# Reading a Helical Binder Against a Nocardia DUF4254 Protein, One Mutation at a Time

Let's begin with the surface the binder covers. The target is a DUF4254 domain-containing protein from Nocardia, and the patch in question is mostly helical. Part of it is greasy: I6, I16, P43, L44, L47, L85, A88 and A89. Among these sit arginines, R46, R54 and R81, which offer positive charge, and Y51, which offers a hydroxyl. A good partner has to satisfy both characters at once.

The binder is a small protein of 76 residues. Its third helix does most of the touching. There L44 rests on the target's A88, I48 on L85 and A89, and Y52 reaches I16, A20, P43 and L44, with a hydrogen bond to the backbone of A20. D55 pairs with R46. On the fourth helix, E71 pairs with R54 and bonds to Y51, while L74 lies against R81, T84 and L85.

Every structure and every binding outcome in this talk comes from a prediction model, not from a laboratory measurement.

Target sequence: MTKTRIAGMHATRTDIEAGAVLPTSLELLRAVRGHSVDAAGGPLARLVSSYALRLAELHATDISKMAYTDIRPSCDNILDRLETLLTAALPHLPAEDIRAIGRTIERIARASVELHRALRHLGGADDRVRLMCRQTAALADHYTDLTRPAALRQPWLPRA

Starting binder sequence: MSEEVKKALRELIKNYKKTGIKDKKAEKTFKKIEKGELSIREVLLFLILLMYEMDKKGNKKVVKLVEDTIEKILSD

Modelled complex:
């Protein structure tokens, strides 16, 4: 069993499930708005949520035009770090799935920033705001679908 | 491995030893990391597993130090 090669971490490997490794869509949505990420998720889920917040902060400065900067390199750097972290934590997932998770986290962060700004300027009854709510929810659902297989598969999980 | 990462590892090892946990395999792994004998993926996986073990034991200080070390590795 590969878990014994990393010293006495055997029992901890069993406790690392997708729900404990990756934040839920709800946790991501709370994090990108600056709320506490001390929800039920494990320490790695909190760390992933902090990357989502960093992406949201970058997109917030871009949409506000407070400074003329190209945010793409900074976003790509954050995504590279996130993908490296997830690759180490979820070695059973293909690299394409890891990239898709990262891209979807960024899309959620951007959508949340745009929605929040639209709410402030247009109000919650505006049809454009309502469409943005549905689009954000669809991204959250897509993220949940993408991460569901990680919750069900650990390379060394016993059959019973 | 950058000097920032090495400094973070030293602080983590110091505080891990203060826990009184006697885990010879973990100490051996720390030594391998300091010698540069593990790949980045192996180091990250060890730190992630350590983070979960310390979180389960309620040691928030060591969890934070592990998170800081991971952050420094990823920014390297």
């Amino acid at each position: 069993m590969t878990k014994t090669r990393i010293a006495g971490m055997h029992a901890t490997r069993t406790d690392i499930e997708a729900g404990a490794v990756l934040p839920t869509s709800l946790e991501l949505l709370r994090a990108v708005r600056g709320h506490s990420v001390d929800a039920a998720g494990g320490p790695l889920a909190r760390l992933v949520s902090s990357y989502a917040l960093r992406l949201a902060e970058l997109h917030a400065t871009d949409i506000s035009k407070m400074a003329y900067t190209d945010i793409r390199p900074s976003c790509d750097n954050i995504l590279d770090r996130l993908e490296t972290l997830l690759t180490a934590a979820l070695p059973h997932l293909p690299a394409e799935d890891i990239r898709a998770i990262g891209r979807t986290i960024e899309r959620i962060a951007r959508a949340s920033v745009e929605l929040h700004r639209a709410l402030r300027h247009l109000g919650g009854a505006d049809d454009r705001v309502r469409l943005m709510c549905r689009q954000t929810a669809a991204l959250a659902d897509h993220y949940t679908d993408l991460t569901r297989p990680a919750a069900l598969r650990q390379p060394w999980l016993p059959r019973a | 491995m950058s000097e920032e990462v090495k400094k973070a590892l030293r602080e983590l090892i110091k505080n891990y030893k203060k826990t009184g946990i006697k885990d010879k395999k973990a100490e051996k792994t720390f030594k391998k990391i300091e010698k540069g004998e593990l790949s980045i993926r192996e180091v990250l996986l060890f730190l992630i597993l350590l983070m979960y073990e310390m979180d389960k034991k309620g040691n928030k200080k060591v969890v934070k130090l592990v998170e800081d070390t991971i952050e420094k590795i990823l920014s390297d």

That starting binder is our first current lead. Each design is compared with the lead of its moment, and replaces it only if it is predicted to do better.

## A to W at position 26

Carrying A to W at position 26, the binder is predicted to attach to the target about as firmly as before, so the lead stays. This residue is on the binder's second helix, where the alanine makes only a slight contact with the target's M9. The tryptophan finds no lasting contact, and the whole binder shifts a little. Presumably a large aromatic ring adds little here because it has no settled partner.

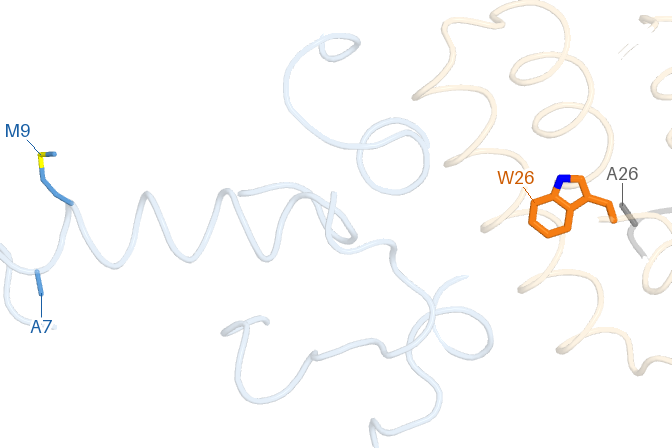
A to W at position 26, with the old side chain in gray, the new one in orange and the target's A7 and M9 in blue. The close-ups each come from a single predicted structure, whose polar contacts are dashed; the discussion ignores those that don't recur across predictions.

## E to I at position 71

If the binder undergoes E to I at position 71, its complex with the target is predicted to form less readily, and the lead is kept. The glutamate, on helix 4, touches the target's L47, hydrogen-bonds to Y51 and forms a salt bridge with R54. Isoleucine keeps only the L47 contact. The binder's E67 picks up a salt bridge with R46, but that does not seem to compensate. The likely reason is charge: isoleucine has none to offer R54.

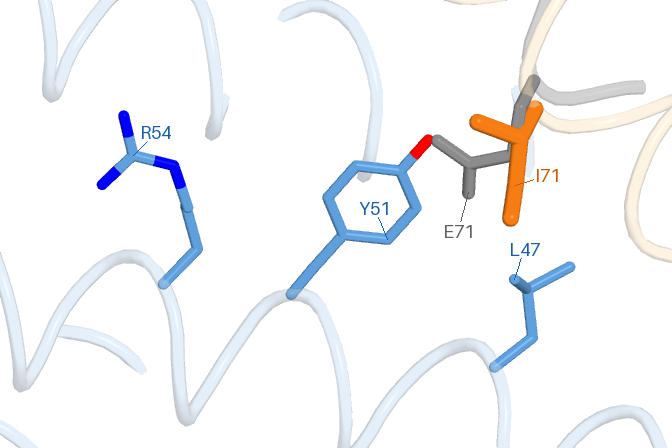
E to I at position 71, drawn with the target's L47, Y51 and R54.

## A to W at position 26, Y to S at position 52, L to D at position 74

These three mutations versus the current lead, on predicted binding: a large advantage to the lead, which stands. The model finds no reliable placement for this design, so only the old contacts can be read. Y52 covers I16, A20, P43 and L44 on the target, and L74 covers R81, T84 and L85. The tryptophan at 26 is roughly neutral by itself, so suspicion falls on the other two, or on the combination. Serine and aspartate probably supply too little greasy surface, though the design cannot say which matters more.

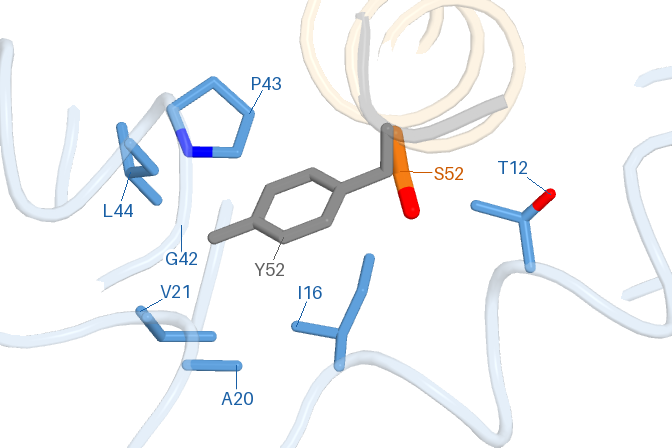
Y to S at position 52, laid onto the earlier design's pose, with the target's T12, I16, A20, V21, G42, P43 and L44.

## L to A at position 45, D to Y at position 55, E to D at position 67

The binder is changed by these three mutations together, and what follows for predicted binding is impairment. The lead is unchanged. At 45, on helix 3, the leucine's contact with the target's I6 gives way to a faint touch on A88. At 55, tyrosine keeps P43 and adds G42 but loses the salt bridge with R46. At 67, on helix 4, aspartate takes up a salt bridge with R46 and also meets L47. The pose moves, and I48 gains A88. One possible cost is the smaller greasy side chain at 45, but three changes at once leave the blame shared.

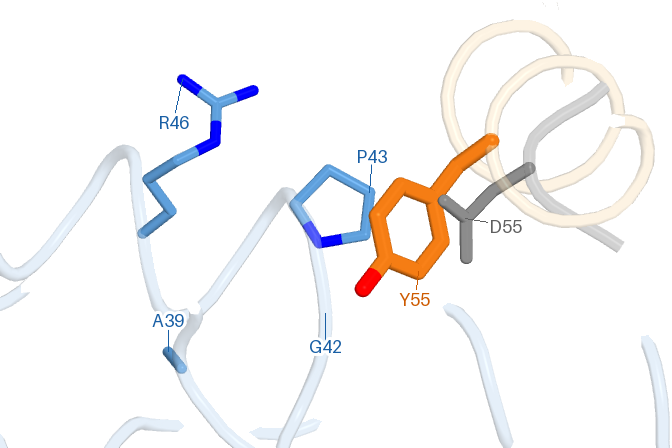
D to Y at position 55, shown with the target's A39, G42, P43 and R46.

## K to E at position 25, D to N at position 55, K to F at position 56

With these mutations, the binder likely ranks alongside the current lead, which is retained. At 55, asparagine still rests on the target's P43 but no longer pairs with R46. The binder's E67 now makes that salt bridge instead, which may be why the lost charge costs so little. Y52 gains a hydrogen bond to the backbone of L44, while L49 loses I16. At 25, a faint touch on G8 becomes a faint touch on R5, and position 56 has no steady target contact before or after.

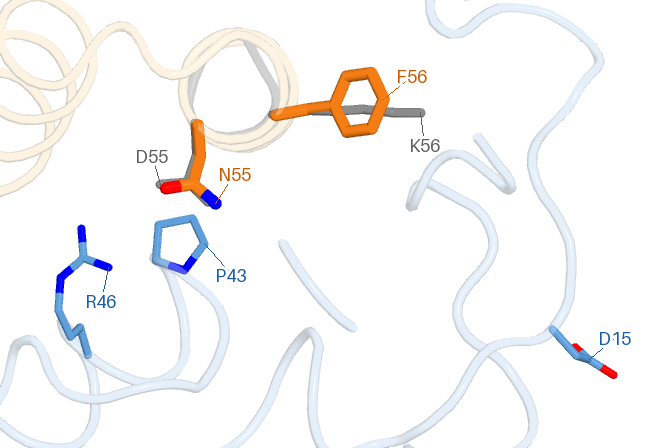
D to N at position 55 and K to F at position 56, near the target's D15, P43 and R46.

## K to E at position 60, E to M at position 67

Judged against the current lead, this pair confers improved predicted binding, so both mutations are carried forward in a new lead. K60, on helix 4, touches nothing steadily on the target, whereas E60 forms a salt bridge with R46. At 67, the glutamate's faint contacts with P43 and R46 become firmer ones through methionine. The pose shifts too, and the binder's K25 now meets G8. Placing a negative charge near R46 is a plausible help, but the two changes arrive together and the credit can't be divided.

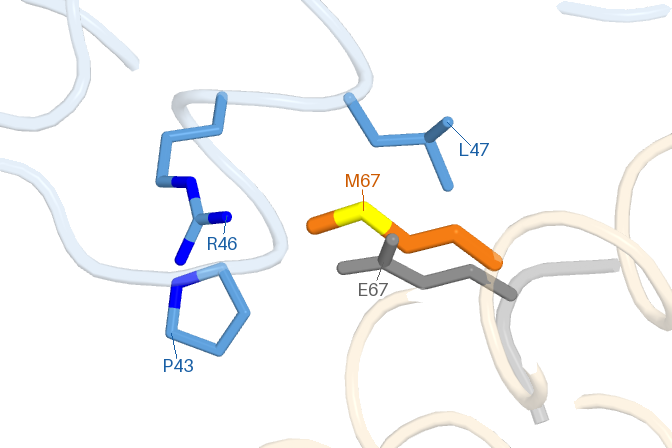
E to M at position 67, with the target's P43, R46 and L47.

## E to S at position 42, M to L at position 51

Carrying these two mutations, the binder is predicted to attach much less firmly, and the lead remains in place. Both positions are on helix 3. Serine at 42 loses the glutamate's contact with the target's I6. Leucine at 51 keeps P43 but gives up L44. Further along, E60 loses its salt bridge with R46, and M67 loses its contact with the same arginine. L74 gains Y51 and L85, evidently not enough. The lost charge pairing may contribute, but neither mutation can be singled out.

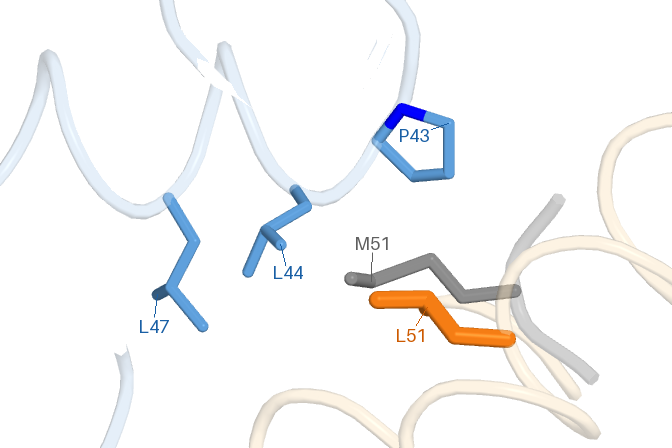
M to L at position 51, with the target's P43, L44 and L47.

## L to H at position 49, E to Y at position 60, I to F at position 70

If the binder undergoes these three mutations, its complex is predicted to form far less readily. The lead holds, and the model gives no dependable pose for the variant. In the lead, L49 lies against the target's M9 and I16, E60 pairs with R46, and I70 touches L47. Tyrosine carries no negative charge for R46, which is one likely loss. Histidine at 49 and phenylalanine at 70 may matter as well; nothing here separates them.

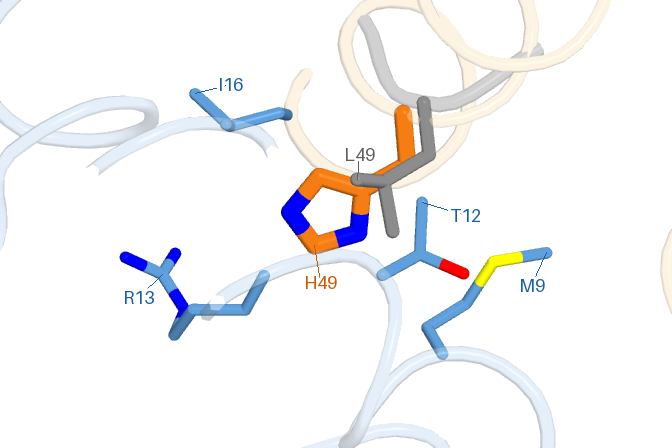
L to H at position 49, laid onto the earlier design's pose, with the target's M9, T12, R13 and I16.

## L to A at position 44

L to A at position 44 versus the current lead, on predicted binding: a large advantage to the lead, which we keep. This is a single mutation, so the effect belongs to it alone. L44 is on helix 3 and rests on the target's A88. The variant has no trustworthy pose, so we can't see what the alanine does. The natural inference is size: alanine has much less greasy surface to offer A88.

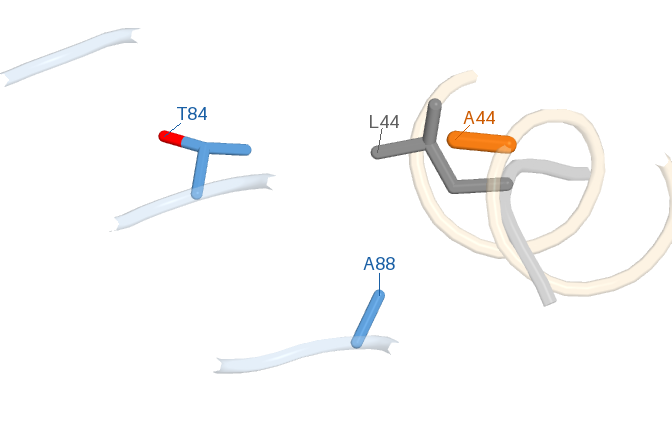
L to A at position 44, laid onto the earlier design's pose, with the target's T84 and A88.

## L to K at position 45, I to E at position 48

The binder is changed by two charged residues on helix 3, and what follows for predicted binding is severe impairment. The lead stays. I48 sits against the target's L85 and A89, while L45 only grazes A88. Again the model cannot place the variant with confidence. A charged glutamate probably suits those nonpolar neighbors poorly, though the lysine next door may share the fault.

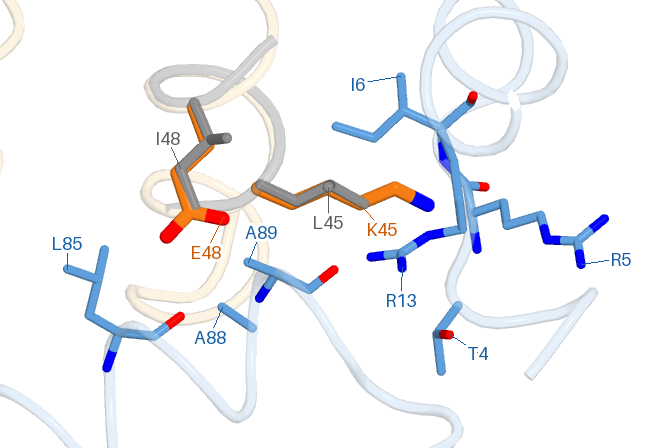
I to E at position 48 and L to K at position 45, laid onto the earlier design's pose, with the target's T4, R5, I6, R13, L85, A88 and A89.

## K to I at position 25, Y to L at position 52

With these mutations, the binder likely ranks far below the current lead, which carries on. This time there is a pose to read. Leucine at 52 keeps the target's P43 but loses the tyrosine's contacts with I16 and L44. Isoleucine at 25 loses G8. M67 also lets go of P43, while I48 gains A88. Leucine is smaller than tyrosine and has no aromatic ring, which may explain the narrower reach, although position 25 changes as well.

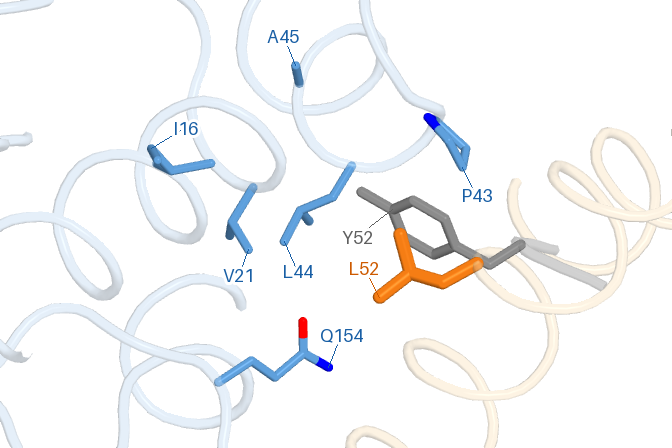
Y to L at position 52, with the target's I16, V21, P43, L44, A45 and Q154.

## M to R at position 67

Judged against the current lead, M to R at position 67 confers improved predicted binding, and it becomes part of the new lead. It is the only change, so the gain is its own. The methionine's contacts with the target's P43 and R46 give way to contact with L47 and a hydrogen bond to S50. There are costs: the arginine sits near R54, which has the same charge, and E60 loses its salt bridge with R46. L49 also loses M9, and I70 loses L47. Y52 gains G42, and L74 gains L85. Perhaps the polar bond to S50 outweighs the repulsion.

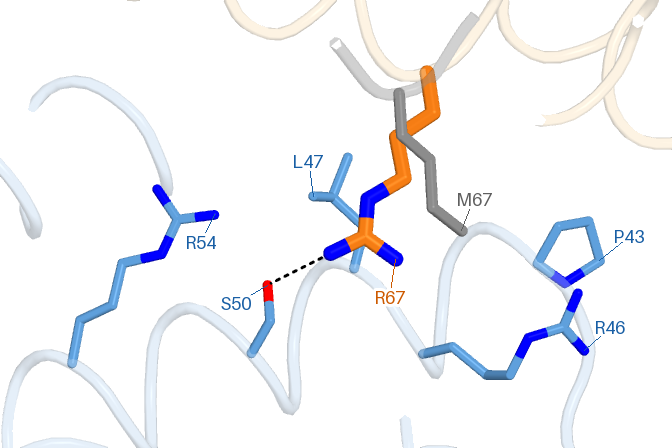
M to R at position 67, with the target's P43, R46, L47, S50 and R54.

## Y to N at position 52, L to W at position 74

Carrying these two mutations, the binder is predicted to attach far less firmly, and the lead is not replaced. Y52 now covers the target's I16, G42, P43 and L44 and hydrogen-bonds to the backbone of A20. L74 meets R81, T84 and L85. No pose for the variant can be relied on. Asparagine lacks the aromatic ring, a likely handicap, while tryptophan at 74 is a second suspect that can't be cleared.

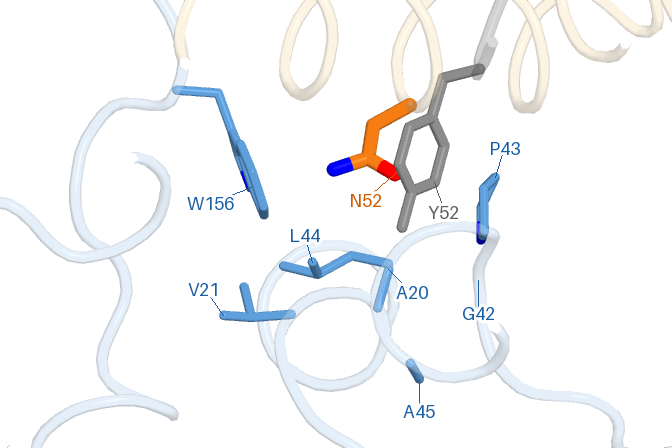
Y to N at position 52, with the target's A20, V21, G42, P43, L44, A45 and W156.

## K to F at position 32, F to L at position 46

If the binder undergoes this pair, its complex is predicted to form less readily, and the lead is kept. Here the contacts offer no explanation. Position 32 is on helix 2 and position 46 on helix 3, and neither touches the target steadily before or after the change. The result is best left unexplained.

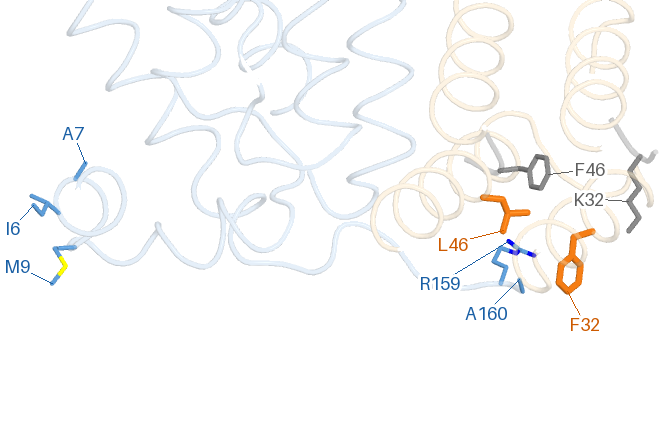
F to L at position 46 and K to F at position 32, near the target's I6, A7, M9, R159 and A160.

## F to T at position 46, L to K at position 74

This pair versus the current lead, on predicted binding: a large advantage to the lead, which stays put. F46 has no steady target contact, but L74 lies against the target's R81, T84 and L85. The variant has no pose firm enough to interpret. Lysine brings a positive charge toward R81, which is also positive, so repulsion is a fair guess. The threonine at 46 may still play a part.

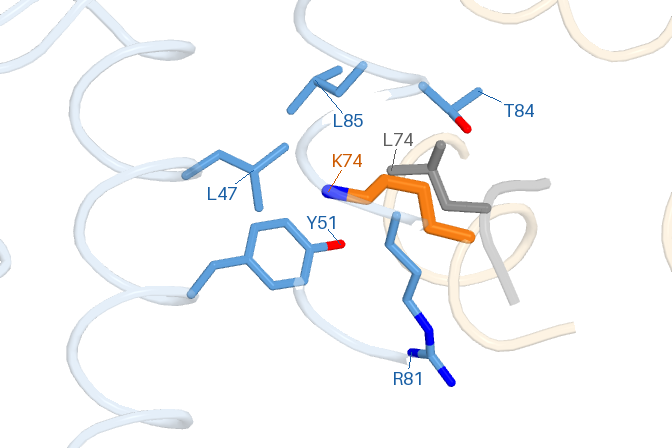
L to K at position 74, laid onto the earlier design's pose, with the target's L47, Y51, R81, T84 and L85.

## T to L at position 29, Y to V at position 52, L to Y at position 74

The binder is changed by three mutations, and what follows for predicted binding is heavy impairment. The lead survives. T29, on helix 2, makes no steady contact with the target, whereas Y52 and L74 both do, across the surfaces we have just described. The variant's placement is too uncertain to read. Valine is much smaller than tyrosine and has no hydroxyl for the bond to A20, a probable loss. The tyrosine at 74 is tested only alongside it.

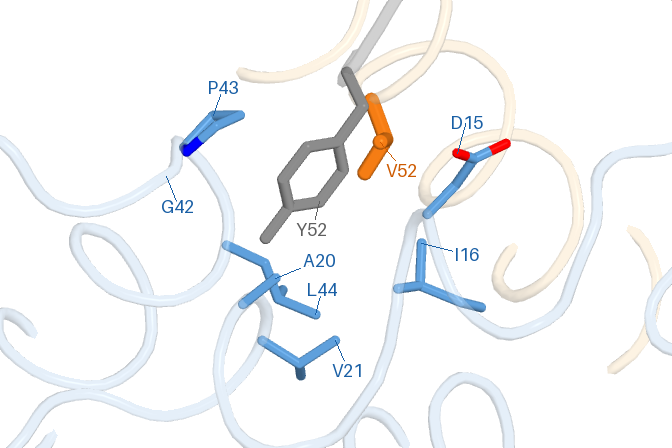
Y to V at position 52, laid onto the earlier design's pose, with the target's D15, I16, A20, V21, G42, P43 and L44.

## L to I at position 9, E to Q at position 34, L to I at position 49

With these three mutations, the binder likely ranks above the current lead, and all three are carried forward. Positions 9 and 34, on helices 1 and 2, have no steady target contact before or after. Position 49 does change: the leucine has no steady contact in this lead, while the isoleucine meets the target's W156. Y52 loses I16 but gains A20, L157 and a hydrogen bond to the backbone of L44. Greasy contact with W156 is a reasonable source of the gain, yet the other two mutations can't be ruled out.

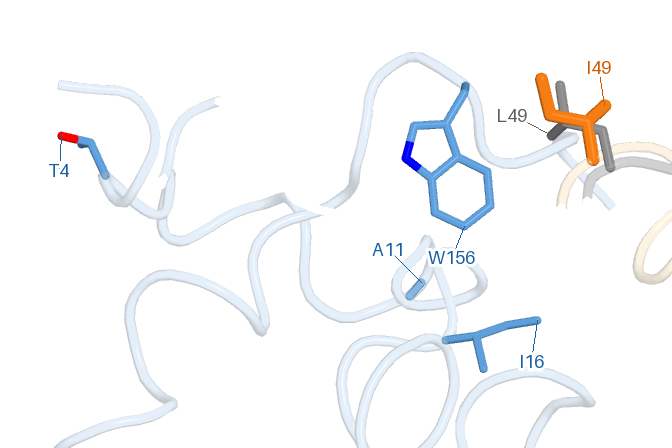
L to I at position 49, with the target's T4, A11, I16 and W156.

## I to T at position 49, D to G at position 55, L to Y at position 74

Judged against the current lead, this trio confers greatly diminished predicted binding, so the lead remains. I49 touches the target's W156, D55 rests on P43 and pairs with R46, and L74 now reaches Y51 as well as R81, T84 and L85. The variant yields no pose worth interpreting. Glycine has no side chain charge to pair with R46, one probable cost among three changes that can't be separated.

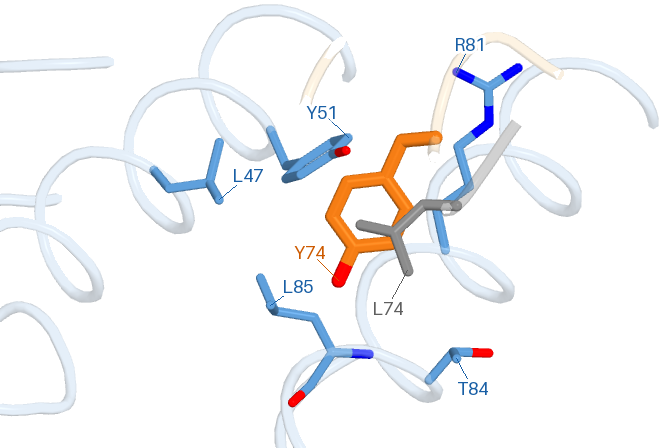
L to Y at position 74, laid onto the earlier design's pose, with the target's L47, Y51, R81, T84 and L85.

## L to E at position 44, V to S at position 63

Carrying these mutations, the binder is predicted to attach far less firmly, and the lead is unchanged. L44 still rests on the target's A88, while V63, on helix 4, has no steady target contact. The model again offers no dependable pose. A charged glutamate is probably a poor match for A88, though the serine at 63 could add to the damage.

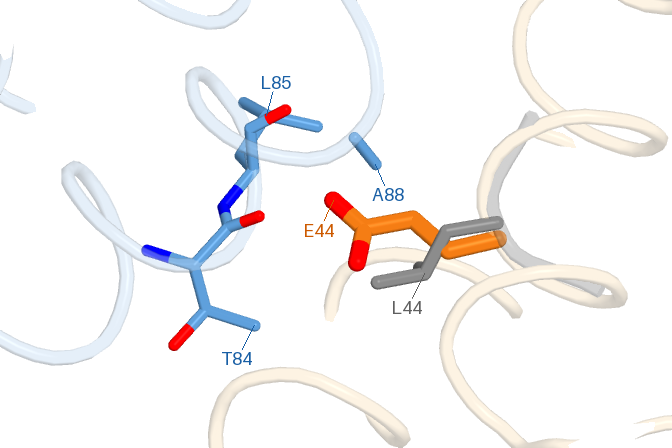
L to E at position 44, laid onto the earlier design's pose, with the target's T84, L85 and A88.

## The design that remains

That was the last design, so the current lead is the overall best. It differs from the starting binder by L to I at position 9, E to Q at 34, L to I at 49, K to E at 60 and E to R at 67. It is predicted to bind far better than the start, and its modelled interface is a confident one.

Final binder sequence: MSEEVKKAIRELIKNYKKTGIKDKKAEKTFKKIQKGELSIREVLLFLIILMYEMDKKGNEKVVKLVRDTIEKILSD

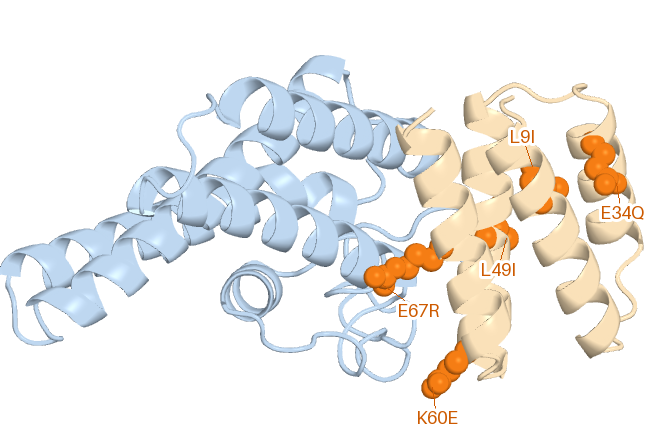
The whole final complex, with the target in pale blue, the binder in pale orange and the side chains that differ from the start as orange spheres.

## What this target wants from a binder

The predictions favor a greasy ridge on helix 3. Position 44 wants leucine against the target's A88: alanine alone is far worse, and glutamate fares no better in company. I48 meets L85, A89 and W156, and its one replacement, a glutamate, fails alongside a lysine at 45. Position 49 favors isoleucine against W156, while histidine and threonine both appear in failing combinations.

Y52 looks like the centerpiece. In the final model it spans A20, G42, P43, L44, W156, L157 and P158, with hydrogen bonds to the backbone of A20 and L44. Serine, leucine, asparagine and valine all accompany large predicted losses, though never as lone changes. An aromatic side chain with a hydroxyl is the safest choice.

At position 74, leucine suits R81, T84, L85 and Y51. Aspartate, tryptophan, lysine and tyrosine all sit in failing designs, again always with partners, so the case is strong but not isolated.

Charge matters around the arginines. E71 should stay acidic for R54, since isoleucine alone is worse. D55 pairs with R46, but asparagine is tolerated in one combination, so that charge seems replaceable when another acid can step in. Position 67 favors arginine, which improves on methionine by itself even with R54 close by. Glutamate at 60 enters with a gain, but its salt bridge does not last into the final model, so its own value stays open.

What to avoid, then, is charge or lost bulk on the greasy ridge, and the loss of the acid facing R54. Extra aromatic bulk at position 26 buys nothing. Position 46 is a caution: its changes come with losses that the contacts do not explain.